# Side-chain changes in an antibody Fv modelled against a PadR family regulator

The site posed a problem of mixed chemistry. Tyrosines, prolines and small helical residues offered surfaces for nonpolar contact, but lay among lysines, arginines and glutamates. A binder had to cover those surfaces without leaving the neighbouring charges stripped of water and unpaired.

The target was a PadR family transcriptional regulator from an unclassified Phenylobacterium, possibly a single domain of the protein. No binder described here was made or assayed; all structures and binding effects were computed.

Target sequence: MPEAIEIQLKKGALELCVLALLSHQDSYAYEIASRLADAIGMGEGTIYPLMRRLQGDGLVETYLVESPSGPPRKYYRLSESGRKTFEGQKDAWTSFSGAVDQIVFGGAE

Starting Fv: VH: EVQLVESGGGLIQPGGSLRLSCVVSGFTISSYSVSWIRQAPGKGLEWVSVILDILGTFYADSVKGRFTISRDSSQNTLYLQMNSLRAEDTAVYYCARNNFGFDAWGQGTLVTVSS VL: DIQMTQSPSPLSASVGDRVTITCQASQDIDSVLNWYQQKPGKAPKLLIHDFDRLEAGVPSRFSGSGSGTDFTFTISSLQPEDIATYYCQQSYEYPYTFGGGTKVEIK

A model of the two together, with the target as the first chain:
Amino acid sequence: MPEAIEIQLKKGALELCVLALLSHQDSYAYEIASRLADAIGMGEGTIYPLMRRLQGDGLVETYLVESPSGPPRKYYRLSESGRKTFEGQKDAWTSFSGAVDQIVFGGAE
Amino acid sequence: EVQLVESGGGLIQPGGSLRLSCVVSGFTISSYSVSWIRQAPGKGLEWVSVILDILGTFYADSVKGRFTISRDSSQNTLYLQMNSLRAEDTAVYYCARNNFGFDAWGQGTLVTVSS
Amino acid sequence: DIQMTQSPSPLSASVGDRVTITCQASQDIDSVLNWYQQKPGKAPKLLIHDFDRLEAGVPSRFSGSGSGTDFTFTISSLQPEDIATYYCQQSYEYPYTFGGGTKVEIK
């Protein structure tokens, strides 16, 4: 079960990162995937299915933005439940990562 | 320089098995998803399979249950185990790196399934 | 699975013509669509990703447009070196799927 635990931990961090980006600014799919590829090396092959899952879980919503010279673009935003989920995940991550850092770095404060 | 090199193709009878290899260089196989994509002679492109760290494996319906994708990160190599081969599996098999589209391809390896 | 329907196939045009290829997805793919060029005996080459973003080194006569389910690939002035088969491909959900291809020929 070590692989399943690693996958579960990685999934939690990926979701938090997507929700965090959207907590700062509404965005479109390519921008989210591009920023996460640059920041944490996660490819679009993982991010796009995750965005589908988040939308299916009701944590993100979509809307169309008109373009002056082209077709409208689909934007993502946090739903009300998505914002609540983000805040809970952010708090849980902060507590867990802080505890882990204290163990790993031997109380370097 | 990014390179992908496929090998392991050949002539096989229906019902047989083959294992394809894709050795990559210029990037680490775990840093990008790499797919198998095939093209039957004179036909279009068909995506076959990918293996991902977090989401696991995905297959085209046409090969599901018969093909198994795997990788060896220490050797920077992707594999495709092809079992219960059929005539319609005859194709050139490419491996291709996905980086907002398949931006790097191997030259392909030919698999011919014929009596 | 998402079906990608590409037209026309084949296509004949003269040097200098504006060439337009369409690709229709069976469902909304959030503009996660790529275009490839394939010359005989070669692996495909990515020209455009995310429906309208040109790859580095791709001539500006190539462009993409569209949204949702309907996408268009355009060569503004066909050159002899553009003789190839062109494919659209969606990366919205697995399994990824390609269009049937459009062979562009000089008449």

Residues were numbered sequentially along each chain, not by an antibody scheme. Binder residues are marked heavy or light, and all others belong to the target. Each trial was built on and compared with the template, the best design up to that point.

## Trial 1: heavy D53N

Heavy D53, in CDR-H2, only grazed target I7. Changing it to asparagine was predicted to yield a much looser binder. The variant could not be placed reliably on the target. Because asparagine keeps the shape of aspartate but lacks its charge, this template may have depended on an acid near target K10, although no salt bridge had been modelled there.

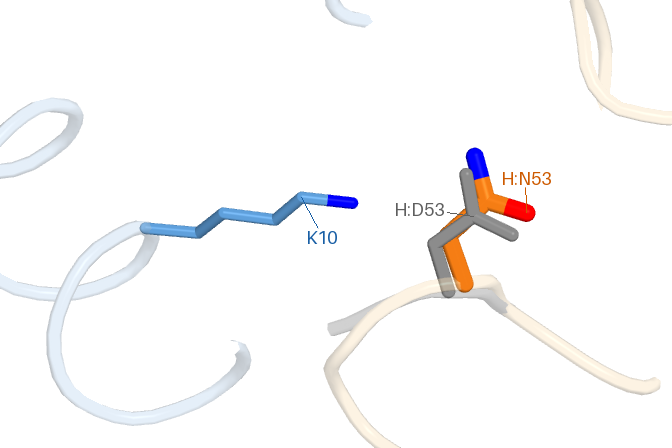
Heavy D53N near target K10, with the variant laid onto the earlier pose, the old side chain gray, the new one orange and target residues blue. Only one of the repeated predictions is pictured each time, with dashes for its possible hydrogen bonds; the text follows the consensus of the predictions, so the two can differ.

## Trial 2: heavy F58D

Heavy F58, in CDR-H2, had no persistent contact with the target. In the model, aspartate here made for a worse binder. It too stayed out of contact. Heavy I54 reached target T46 and the heavy G101 backbone bonded to E44, while light Y94 left G45. The ring may have supported neighbouring loops in a way that a small acid could not.

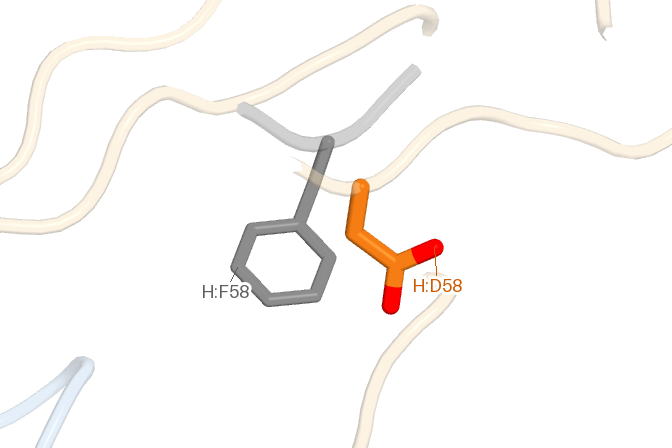
Heavy F58D, with no target residue close enough to be drawn.

## Trial 3: light Y96P

Light Y96, in CDR-L3, made only glancing contact with target G45. The proline variant was predicted to be a far weaker binder than the template. No dependable complex emerged. Proline both removed the aromatic ring and constrained the backbone, and either could have distorted the loop.

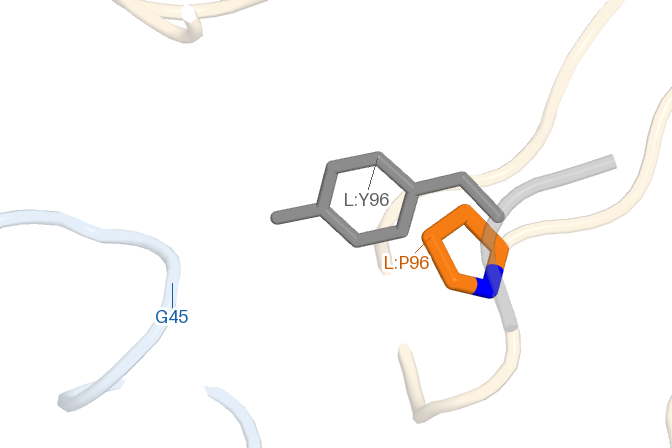
Light Y96P beside target G45.

## Trial 4: light Y96T

The same tyrosine at the edge of target G45 was changed to threonine. The computed result was a much worse binder. Threonine made no lasting target contact. Light D50 gained a hydrogen bond to Y48, but light S67 left P71 and light Y94 left G45. A small hydroxyl-bearing residue apparently could not replace the ring, which may have braced CDR-L3.

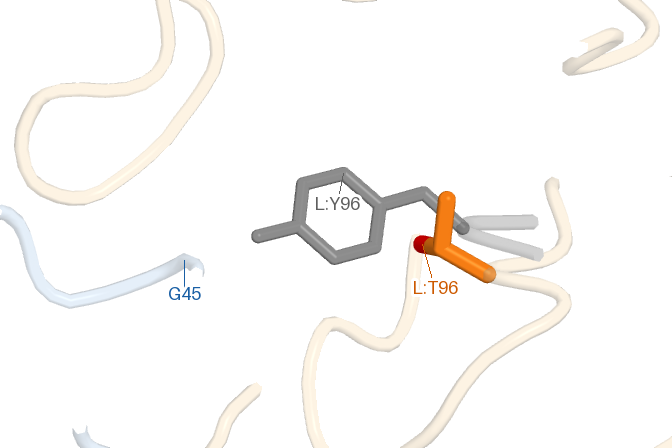
Light Y96T beside target G45.

## Trial 5: light Y96K

Light Y96, which brushed target G45, was next changed to lysine. This variant was expected to bind far more weakly than the template. Its position on the target remained uncertain. Since this position commonly lies where the heavy and light domains meet, the three results together suggested that the tyrosine shaped the binding surface from beneath.

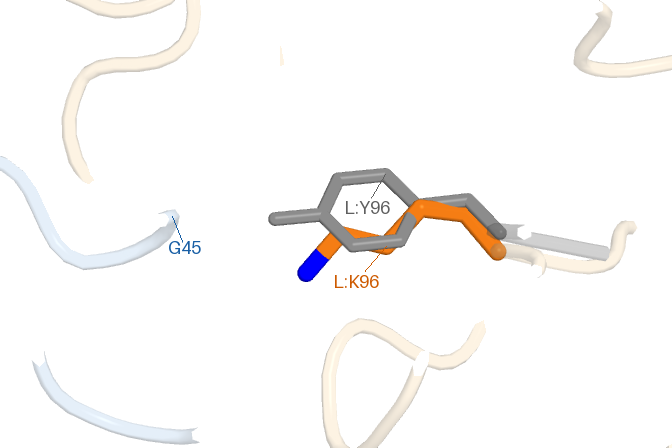
Light Y96K beside target G45.

## Trial 6: heavy N98S + light R53K

Heavy N98, in CDR-H3, hydrogen-bonded to target E44. Light R53, in CDR-L2, lay against Y30 and near the like charge of R73. With both changes, predicted binding was improved, and the variant became the template.

Serine kept the bond to E44, and lysine kept both neighbours. Heavy L55 reached L50, and hydrogen bonds formed from light D50 to Y48 and from light Y92 to R52. Light H49 lost its bond to Y30, and light Y94 left G45. The shorter serine may have let the Fv settle differently, but this trial could not separate the two changes.

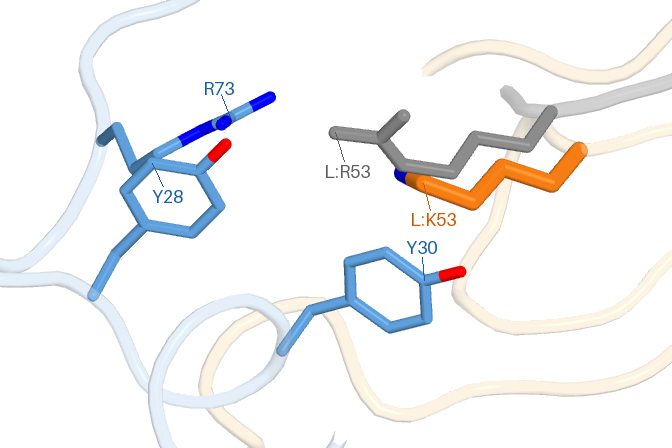
Light R53K with target Y28, Y30 and R73.

## Trial 7: heavy F100Y

Heavy F100, in CDR-H3, nestled among target Y30, A33, S34, A37 and E44, and its backbone hydrogen-bonded to E44. Tyrosine was predicted to yield a much looser binder. It kept the E44 bond and added one to the S34 backbone, but no longer sat snugly against S34 or A37. The pocket probably had little room for a hydroxyl, and the new bond may not have repaid the cost of burying it.

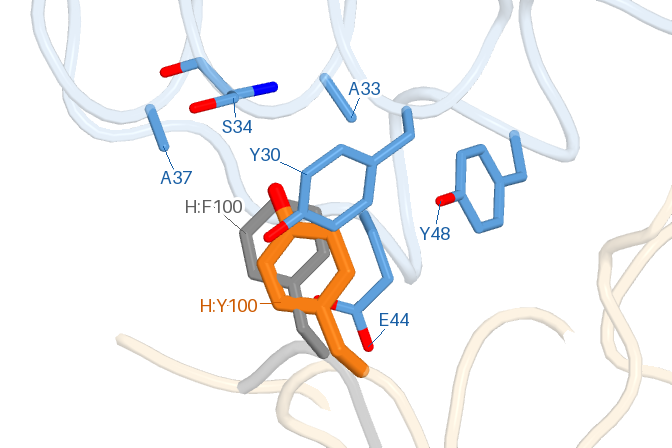
Heavy F100Y among target Y30, A33, S34, A37, E44 and Y48.

## Trial 8: heavy I54M

Heavy I54, in CDR-H2, rested on target K11, L14 and M42. Methionine made for an essentially unchanged binder in the prediction and was not retained. It lay against K10, L14 and T46, while heavy L55 left L50 and light S67 left P71. This patch, partly formed by the hydrocarbon stems of lysines, seemed to accept nonpolar side chains of different shapes.

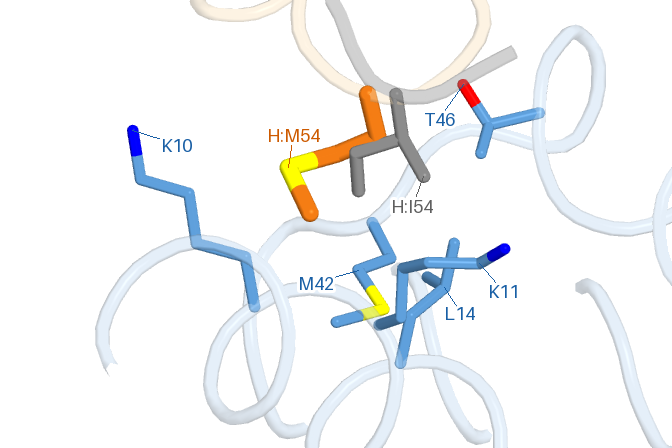
Heavy I54M with target K10, K11, L14, M42 and T46.

## Trial 9: heavy I54L + light Y92D

Heavy I54 touched target K11, L14 and M42. Light Y92, in CDR-L3, leaned on R52 and hydrogen-bonded to it through both side chain and backbone. The double variant was computed to bind about as well as the template, which was kept.

Leucine met K10, K11 and T46, and aspartate formed a salt bridge with R52. Among other shifts, heavy F100 exchanged A37 for Y48, and the light D28 backbone bonded to R52. The ion pair may have compensated for the lost ring, although opposing effects of the two changes could not be excluded.

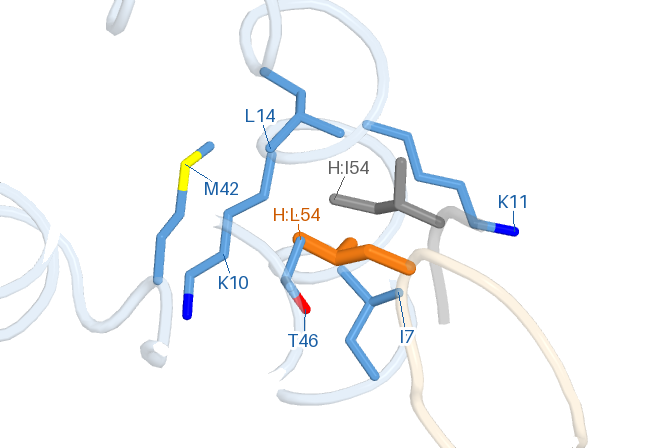
Heavy I54L with target I7, K10, K11, L14, M42 and T46.

## Trial 10: heavy I54M + light D30W

Heavy I54 again started against target K11, L14 and M42. Light D30, in CDR-L1, contacted K74 and Y76 and hydrogen-bonded to the latter. The prediction for the pair was a far worse binder.

Methionine touched K10, K11, L14 and T46. Tryptophan spread over T62, K74 and Y76 without the hydrogen bond, and light E93 gained a salt bridge with R52. Because heavy I54M alone had been neutral, light D30W was the likely cause, probably through loss of an acid beside K74 and of the Y76 bond.

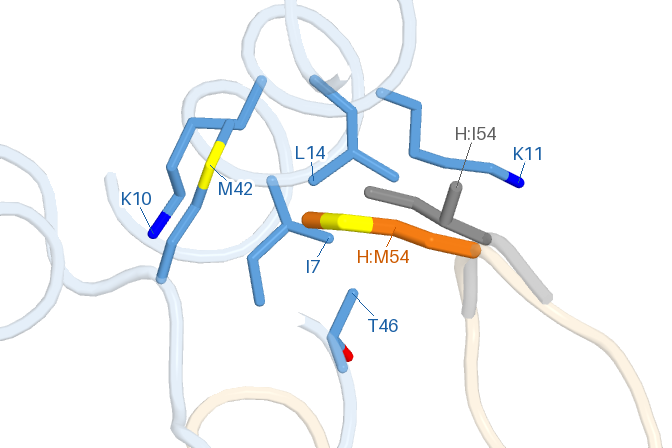
Heavy I54M with target I7, K10, K11, L14, M42 and T46.

## Trial 11: heavy S33D

Heavy S33, in CDR-H1, just reached target G45. The aspartate variant was expected to bind more tightly, and it became the template. The acid lightly touched G43, G45 and T46, and light Y94 returned to G45. Heavy I54 left L14, heavy L55 left L50 and light D30 left K74. These contacts did not clearly explain the gain, though a carboxylate may suit the exposed backbone amides near the start of a helix.

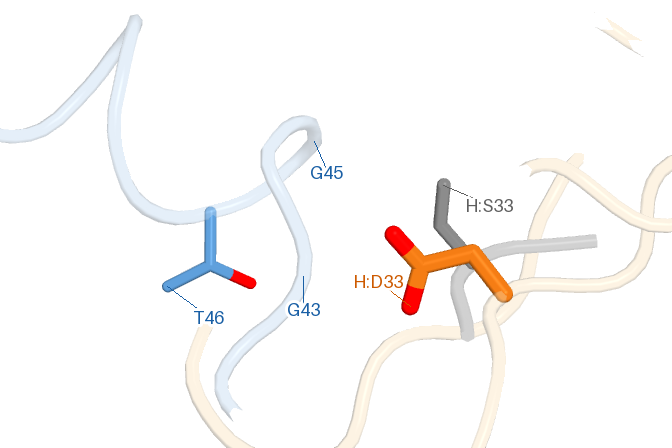
Heavy S33D beside target G43, G45 and T46.

## Trial 12: light Y92W

In this template, light Y92 simply lay against target R52. With tryptophan, modelled binding was improved, and the change was carried forward. The indole covered A29, Y48 and R52, and its backbone bonded to R52. Light D50 traded its hydrogen bond to Y48 for a salt bridge with R73. The broader ring probably buried more surface while still offering an aromatic face to the arginine.

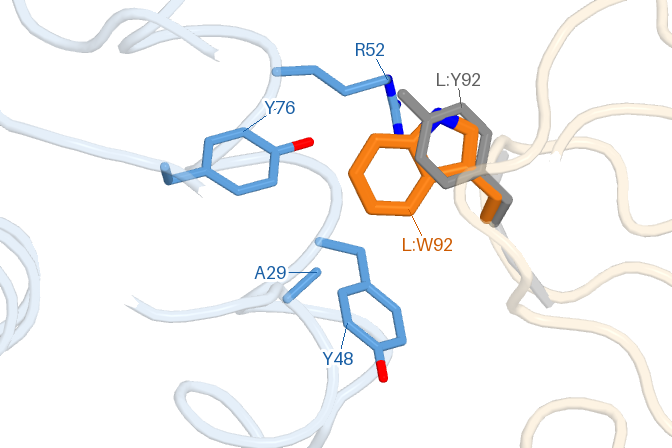
Light Y92W with target A29, Y48, R52 and Y76.

## Trial 13: light K53R

Light K53 rested on target Y30, close to R73. Restoring arginine yielded a binder predicted to be roughly equivalent to the template, so lysine stayed. Arginine had the same neighbours. Light F51 replaced light S67 against P71, and heavy S73 lost a hydrogen bond to E3. The two bases seemed interchangeable, which pointed to heavy N98S as the source of the gain in trial 6, although the background had since changed.

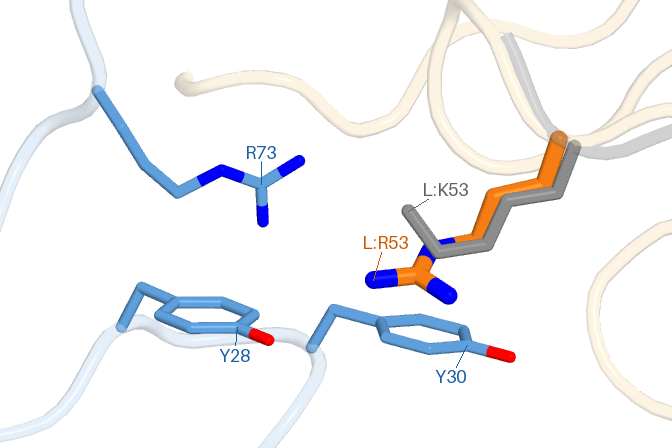
Light K53R with target Y28, Y30 and R73.

## Trial 14: heavy D53N

Heavy D53 now sat against target I7. On this template, asparagine made for a binder of about the same predicted strength and was not adopted. It hydrogen-bonded to the G41 backbone, and heavy D33 bonded to the G45 backbone. Heavy L52 met G45, heavy I54 moved from K10 to I7, and heavy L55 left T46 and P49. The contrast with trial 1 suggested that heavy D33 had made the acid at heavy 53 dispensable, though the other retained changes could also have contributed.

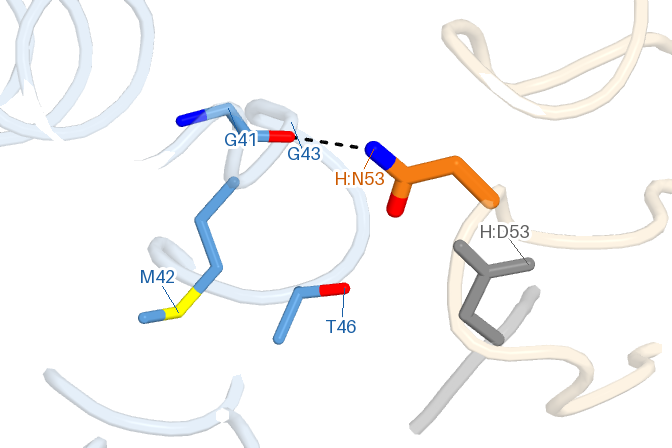
Heavy D53N with target G41, M42, G43 and T46, the old binder laid onto the new pose.

## Trial 15: heavy D53N + light K53R

Heavy D53 touched target I7, and light K53 lay on Y30 near R73. The combined variant was predicted to bind much as the template did, and the template stood. Asparagine again bonded to the G41 backbone, with the same heavy-chain rearrangement. Arginine kept its neighbours and added a hydrogen bond to Y28, which, perhaps because it was exposed to water, brought no evident benefit.

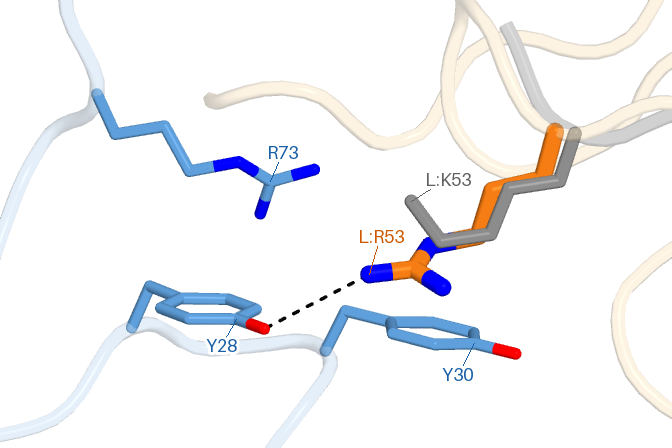
Light K53R with target Y28, Y30 and R73.

## The best design and what the site favored

The best design came from trial 12 and carried heavy S33D + heavy N98S + light R53K + light Y92W. It was predicted to bind far better than the starting Fv, with a confidently modelled interface.

Final Fv: VH: EVQLVESGGGLIQPGGSLRLSCVVSGFTISSYDVSWIRQAPGKGLEWVSVILDILGTFYADSVKGRFTISRDSSQNTLYLQMNSLRAEDTAVYYCARSNFGFDAWGQGTLVTVSS VL: DIQMTQSPSPLSASVGDRVTITCQASQDIDSVLNWYQQKPGKAPKLLIHDFDKLEAGVPSRFSGSGSGTDFTFTISSLQPEDIATYYCQQSWEYPYTFGGGTKVEIK

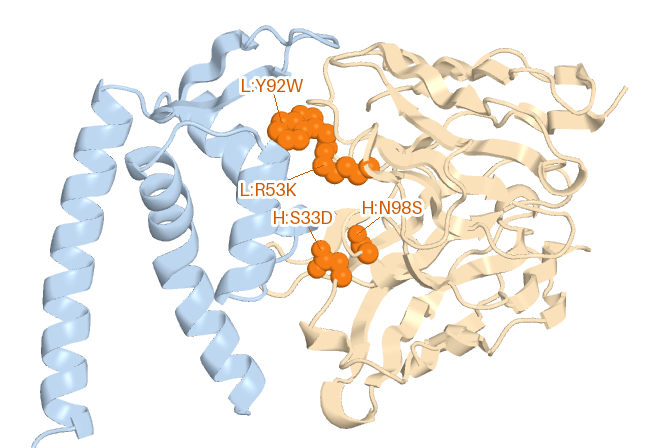
The final complex, with the target pale blue, the binder pale orange and side chains that differ from the start as orange spheres.

The predictions favored phenylalanine at heavy 100, in the pocket formed by target Y30, A33, S34, A37 and E44, and a broad aromatic at light 92, over A29, Y48 and R52. Nonpolar residues at heavy 54 and 55 covered K10, K11, M42, T46 and P49, with latitude in shape at heavy 54. A small hydrogen-bond donor at heavy 98 served E44, and aspartate was preferred to serine at heavy 33, near G45.

Acids on the light chain faced the target's basic flank: light D28 paired with K74, light D50 with R73 and light E93 with R52, while light D30 bonded to Y76. Either lysine or arginine suited light 53.

The predictions disfavored a hydroxyl on heavy F100, tryptophan at light 30, and loss of the heavy D53 charge in the starting background. They also argued against replacing light Y96 or heavy F58 with the non-aromatic residues tried, even though those rings made little or no contact with the target.